Target, a phage tail terminator family protein from Eubacteriales: MLNDILNAVTVRLNELFGENYTIYTDKAGQEFQKPCFFVRISETSERPTIGRRYFRRTGIAIQYFPIEKSSREENQVLDILMEGMESVALENGRQLSGTNRKSGAEEGILTFYVNYDQFIVKEKEEAPMEELEMKGGIV

Starting binder, a 72-residue minibinder: DYERDLRNLRLQIRSNLRAIADIASDIAEIVIEDGSVTADDIEELLQLLREKAEEHFARMRELIAEFREKHS

This is the structural model for those sequences.
Amino acid sequence: MLNDILNAVTVRLNELFGENYTIYTDKAGQEFQKPCFFVRISETSERPTIGRRYFRRTGIAIQYFPIEKSSREENQVLDILMEGMESVALENGRQLSGTNRKSGAEEGILTFYVNYDQFIVKEKEEAPMEELEMKGGIV
Amino acid sequence: DYERDLRNLRLQIRSNLRAIADIASDIAEIVIEDGSVTADDIEELLQLLREKAEEHFARMRELIAEFREKHS
Repeated sequence: MLNDILNAVTVRLNELFGENYTIYTDKAGQEFQKPCFFVRISETSERPTIGRRYFRRTGIAIQYFPIEKSSREENQVLDILMEGMESVALENGRQLSGTNRKSGAEEGILTFYVNYDQFIVKEKEEAPMEELEMKGGIV
Repeated sequence: DYERDLRNLRLQIRSNLRAIADIASDIAEIVIEDGSVTADDIEELLQLLREKAEEHFARMRELIAEFREKHS
């Protein structure tokens, strides 16, 4: 699930920066408490392998919003991200290695990029709705 | 800047090597744990590892070349 990687990144950011940095995954309609990070999936690609298995690459973008702009502080944040996002842990304890780490500015906002790869298994589709309605017997 | 760039290069090399190792480790677990894996499936997984390793080697060569160009 893509949310597993978002959660792992959020947990890792909390480990690296602590409670003084708020971490958001949804920008819509929110006012931000600074300093903060915004974490989003920047791209996803999947390639089938065997059976129902796929090899997925997930690109993550982490935007940094400081209380006040400082090149020195931005460099310090980037140094921490470059080292600290080398790996993240999924809920099941599995470590994922971060690759293609880079930074830039999107609309003047410091943005850090990293890729995480994983094998995923896609489950069978659910039973047909006809069968569900017969068994449920309500509404 | 030389020392910072070299530190970052080393980190990224380690990450690419670990990414290859992660794929190899995952394949090892799939082969053992999934009773439906066939010989053809194993060959396909090994081909995937080879392809991804080549991507990572190419990336590592690029990183080294970029470092050399900047600090030549």

The site spans a target helix carrying D79, M82 and E83, loop residues E86 and G98 to R101, and a strand surface that includes R47, T49, I50, R53, F55, S97 and F119. Binder helix 1 runs the length of this site, while helix 2 lies against the strands. Every structure and outcome here is computed, not measured. Each design is compared with the parent sequence, the best one so far.

## Design 1: R7I, R14Q, I27V

The R7I, R14Q, I27V variant's predicted affinity decreases sharply. In the parent sequence, R7 and R14 of helix 1 form salt bridges with target E83 and E86, and I27 packs against target F119. The variant has no reliable modelled placement. Losing two positive charges opposite acidic residues is a plausible cause, but the replacements cannot be separated.

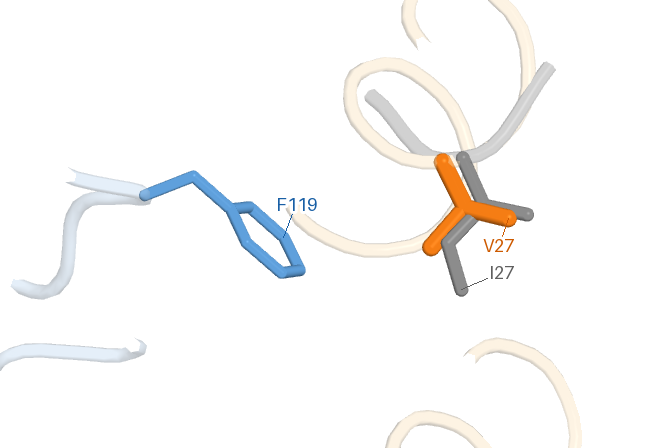
I27V beside target F119, with the old side chain gray, the new one orange and target residues blue. Only one of the repeated predictions is pictured each time, with dashes for its possible hydrogen bonds; some don't hold up in repeat predictions, and the text doesn't count them.

## Design 2: A19V

Predicted affinity for A19V: down. A19, in helix 1, only grazes target S97 and T99, whereas valine packs against both. Binder E55 also gains a salt bridge with target R57. These contacts do not explain the decline, though a branched side chain may fit poorly so close to a polar surface.

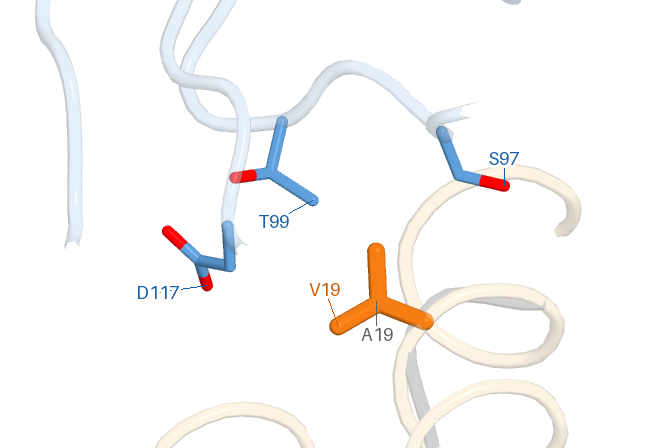
A19V with target S97, T99 and D117.

## Design 3: D34W

As a result of D34W, predicted affinity decreases. D34, in the binder's loop, forms a salt bridge with target R53. Tryptophan instead rests against target I50 and R53, and helix 2 picks up contacts with target R57 and T99. The added packing apparently does not repay the lost charge pair.

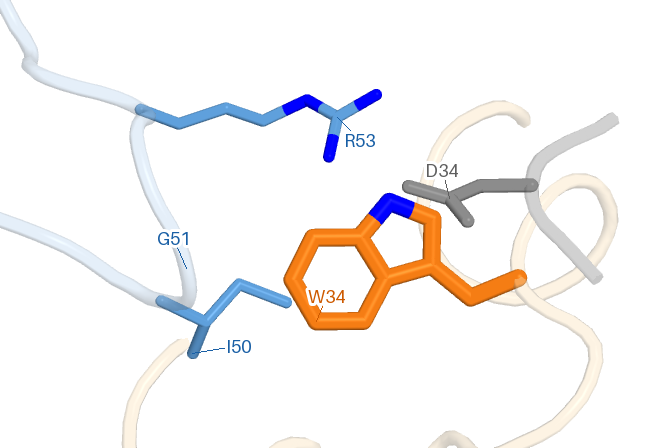
D34W with target I50, G51 and R53.

## Design 4: R4K, S15H, D22N

The R4K, S15H, D22N variant's modelled affinity falls steeply. Lysine retains the charge of R4 but not its salt bridge with target D79. H15 keeps serine's hydrogen bonds to target G98 and R101 and adds packing, while N22 still bonds to target S97. Binder R7, N8 and L11 lose contacts with target M82 or E83, suggesting that the start of helix 1 is less well seated.

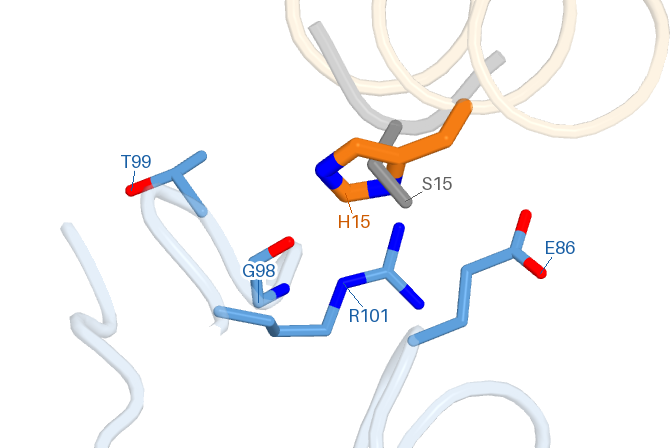
S15H with target E86, G98, T99 and R101.

## Design 5: R4L, L48M, R59G

For R4L, L48M and R59G together, the affinity prediction reads lower. Leucine cannot reproduce the R4 salt bridge with target D79. In helix 2, M48 stays on target F55 and F119 but trades target R47 for T49, and G59 gives up a faint contact with target N100. The lost salt bridge may matter, as may glycine's weak preference for helices.

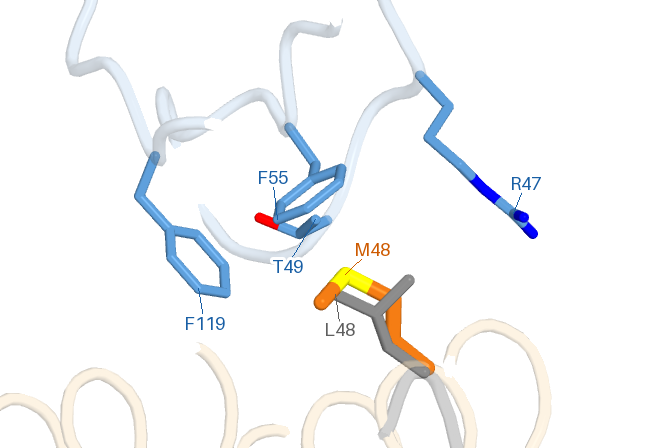
L48M with target R47, T49, F55 and F119.

## Design 6: L48D

With L48D, expected affinity drops. L48 packs against target R47, F55 and F119. Aspartate hydrogen-bonds to target T49 but retains only F55 from that group, and binder I23 and I27 also lose target F119. A short, charged side chain appears to disrupt the hydrophobic cluster that both helices form over these aromatic rings.

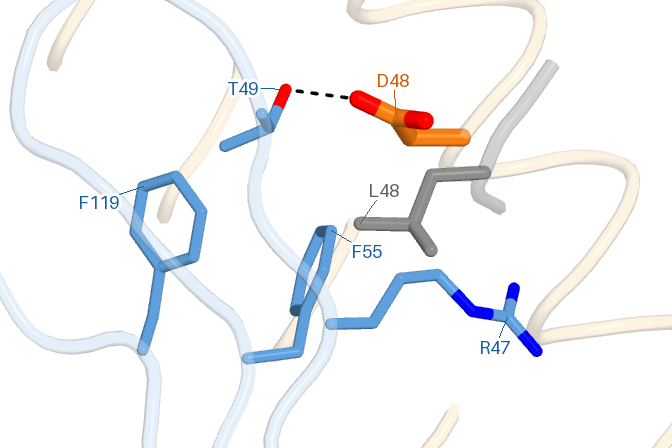
L48D with target R47, T49, F55 and F119.

## Design 7: N8Y

The N8Y variant's predicted affinity increases. N8, early in helix 1, packs against target M82. Tyrosine keeps that contact and adds a hydrogen bond to target D79, while binder Q12 also settles against M82. A ring tipped with a hydroxyl likely suits this spot, where a methionine lies beside a carboxylate. N8Y joins the parent sequence.

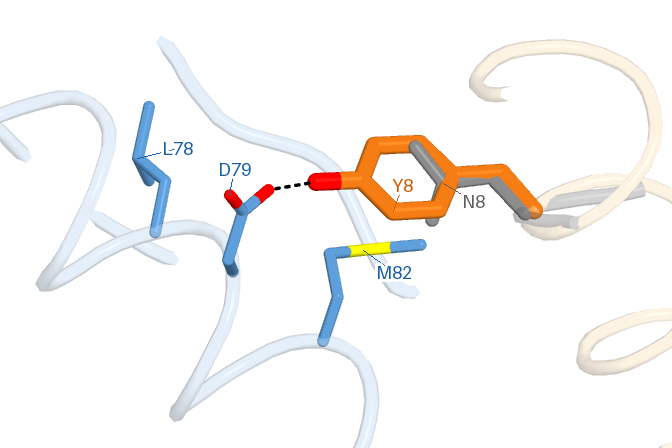
N8Y with target L78, D79 and M82.

## Design 8: L11F

Computed affinity for L11F: down. Leucine and phenylalanine both pack against target E83 and keep a hydrogen bond involving the backbone with target R101. The one loss is nearby, where binder Q12 leaves target M82. The larger ring may shift this part of helix 1, but the contacts offer only a thin explanation.

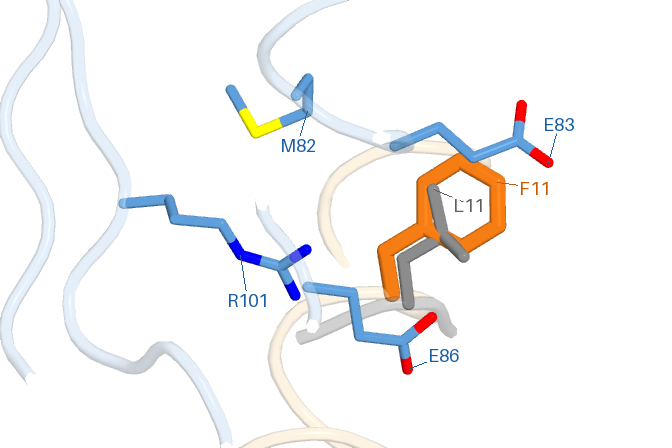
L11F with target M82, E83, E86 and R101.

## Design 9: R18E, A19P, R59V

As a result of R18E, A19P and R59V, predicted affinity plunges. No dependable bound arrangement emerges. R18E puts a negative charge where arginine pairs with target E86, and A19P puts a helix-breaking proline beside target S97 and T99. Either could be damaging. R59V replaces a residue that only brushes target N100.

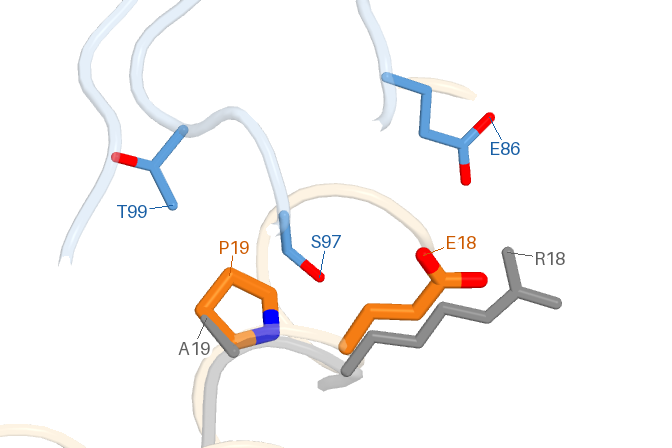
R18E and A19P with target E86, S97 and T99.

## Design 10: R18L, D22V, H56P

The R18L, D22V, H56P variant's expected affinity decreases greatly. L18 loses the salt bridge with target E86, and V22 loses the hydrogen bond to target S97. Neither nonpolar side chain packs appreciably in return. P56 drops histidine's faint target contacts and may distort helix 2, so the lost polar bonds need not be the whole cause.

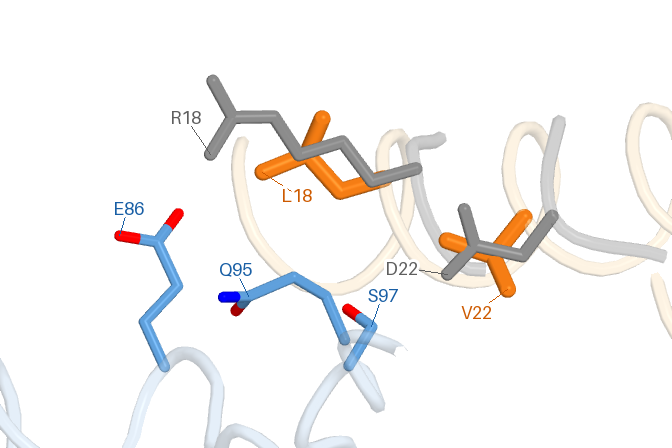
R18L and D22V with target E86, Q95 and S97.

## Design 11: Y8Q, L11F, E55N

For Y8Q, L11F and E55N, the affinity prediction comes out far lower. Q8 scarcely reaches target D79 and M82, undoing the tyrosine's hydrogen bond and packing. F11 stays on target E83 but loses its bond with target R101, and N55 gives up a marginal contact with target R57. Binder Q12 again leaves target M82. Removing tyrosine probably compounds the cost already seen for L11F.

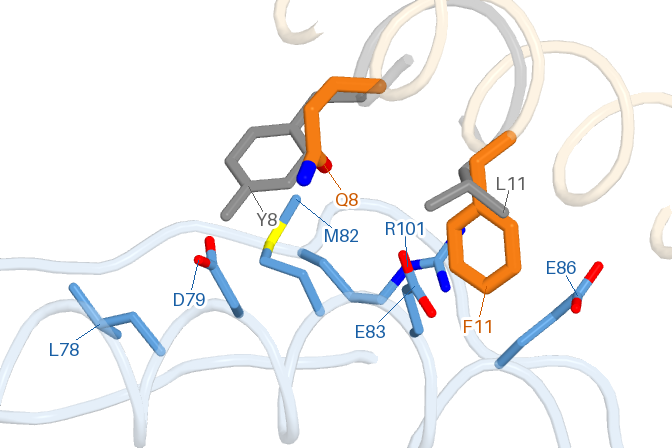
L11F and Y8Q with target L78, D79, M82, E83, E86 and R101.

## Design 12: R4V, R14Y, K52R

With R4V, R14Y and K52R, modelled affinity falls a long way. V4 loses target D79. Y14 packs against target E86 without pairing with its charge, and binder R18 loses its salt bridge there too. R52 rests on target F55 as lysine does, but brings its positive charge near target R47. Three lost salt bridges and possible repulsion offer a reasonable explanation.

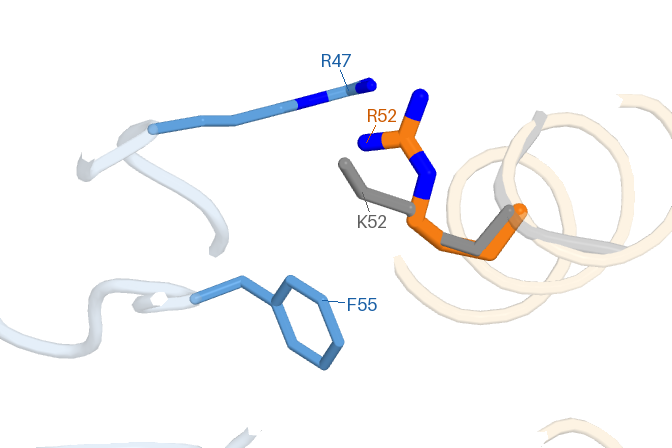
K52R with target R47 and F55.

## Design 13: L48M

The L48M variant's predicted affinity is roughly maintained. Methionine keeps leucine's packing against target R47, F55 and F119 and extends to target T49. Another hydrophobic side chain thus seems acceptable here, though it is not carried forward. The decline in design 5 more likely comes from R4L or R59G, although that parent sequence lacks Y8.

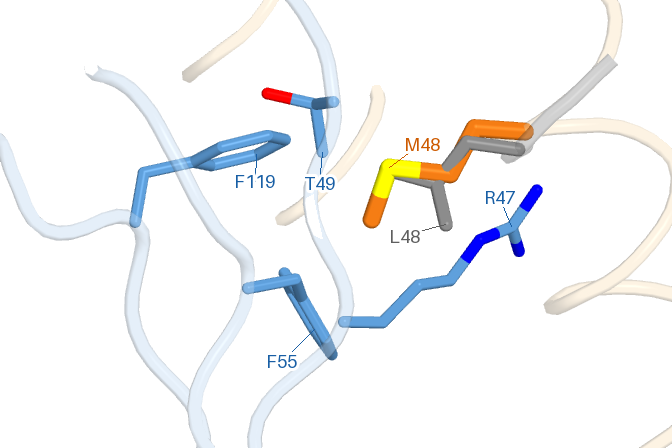
L48M with target R47, T49, F55 and F119.

## Design 14: R14H, A19T, D26Y

Predicted affinity for R14H, A19T and D26Y: sharply down. H14 reduces the salt bridge with target E86 to a hydrogen bond, and T19 makes only light contact. Y26 packs against target R53 and F119 but sacrifices aspartate's salt bridge with target R94. Binder R18, D22 and I27 also lose interactions, so the damage appears spread along helix 1, despite gains at Y8 and Q12.

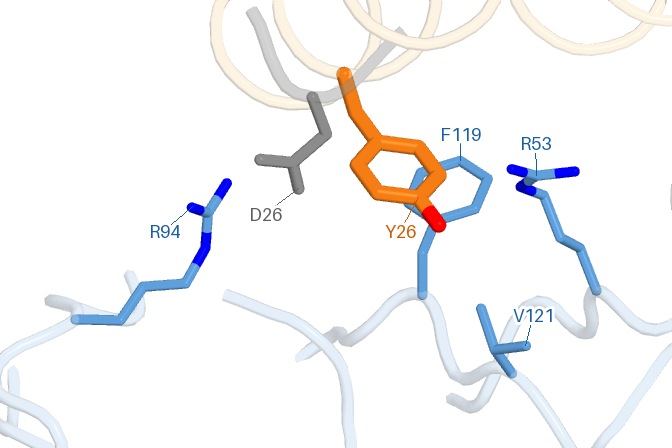
D26Y with target R53, R94, F119 and V121.

## Design 15: S15G, V37L, L48F

As a result of S15G, V37L and L48F, predicted affinity increases. F48 packs against target R47, T49, F55 and F119, placing a ring in the aromatic cluster. G15 gives up serine's hydrogen bonds, but binder Q12 and D22 gain bonds to the target backbone at R101 and S97, perhaps because glycine allows a closer approach. Loop residue 37 only skims target I50 either way. No replacement can take sole credit, and all three enter the parent sequence.

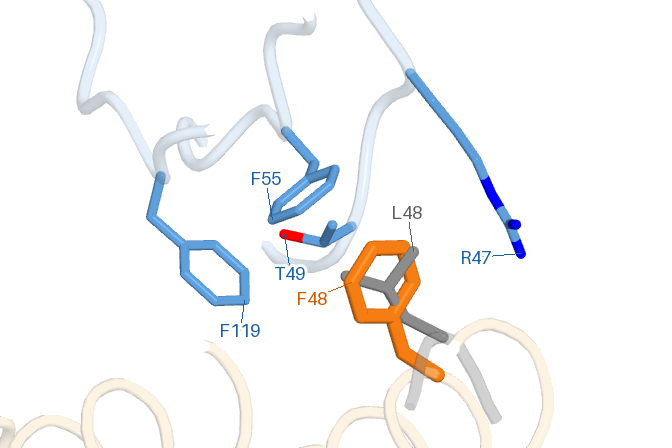
L48F with target R47, T49, F55 and F119.

## Design 16: L11N, I30N, E44F

The L11N, I30N, E44F variant's computed affinity decreases steeply. N11 keeps the hydrogen bond with target R101 but loses packing against target M82 and E83. N30 leaves target F119 and hardly meets target R53. F44 keeps glutamate's contact with target I50 and adds target T49, which apparently cannot offset the loss of hydrophobic packing at two points on helix 1.

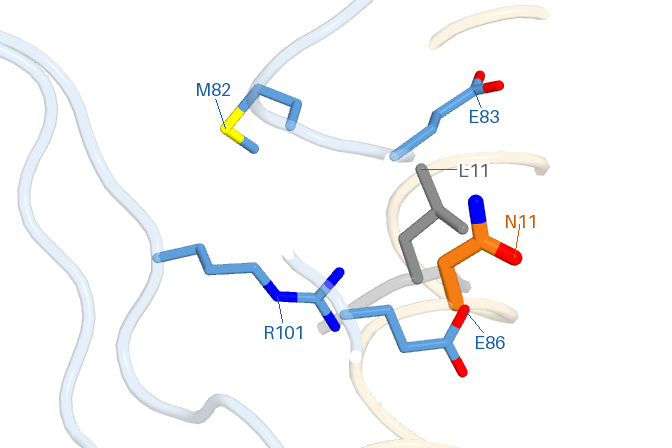
L11N with target M82, E83, E86 and R101.

## What the target favors

The best sequence is design 15, carrying N8Y, S15G, V37L and L48F: DYERDLRYLRLQIRGNLRAIADIASDIAEIVIEDGSLTADDIEELLQFLREKAEEHFARMRELIAEFREKHS

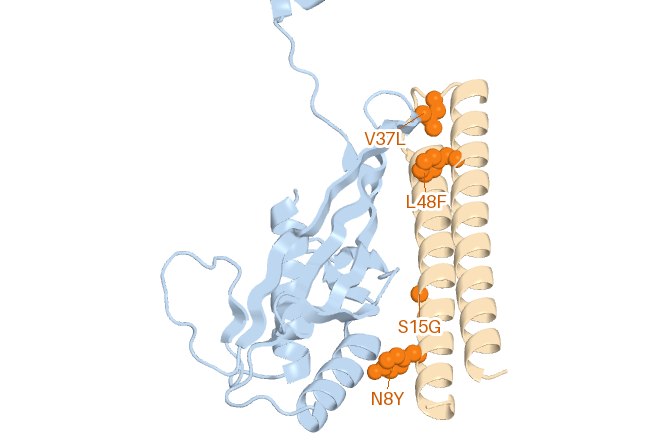
The whole final complex, with the target pale blue, the binder pale orange and side chains that differ from the start as orange spheres.

This design is predicted to bind far better than the starting binder, and its interface is modelled with confidence.

The predictions favor two packed regions. Around target M82, they favor tyrosine at binder position 8, which also bonds to target D79, and leucine over phenylalanine at 11, with Q12 alongside. Over target F55 and F119, they favor a hydrophobic cluster of binder I23, I27, I30 and residue 48. Leucine and methionine perform alike at 48, and phenylalanine is part of the best design. Position 19 does better as alanine than valine, and glycine is compatible with position 15.

Matched polar groups surround this packing. Binder R4 and R7 meet target D79, R14 and R18 meet target E86, and D22 bonds to target S97. Binder D26, D34 and E51 pair with target R94, R53 and R47, respectively. Of these, only D34 is tested alone, so support for the others rests on combined replacements or modelled contacts.

The predictions disfavor trading salt bridges for bulk, putting a negative charge at position 48 and, less certainly, placing asparagine at packed positions or proline within either helix. Extra contact alone does not assure a predicted gain: the side chain's size and chemistry need to match the surface opposite it.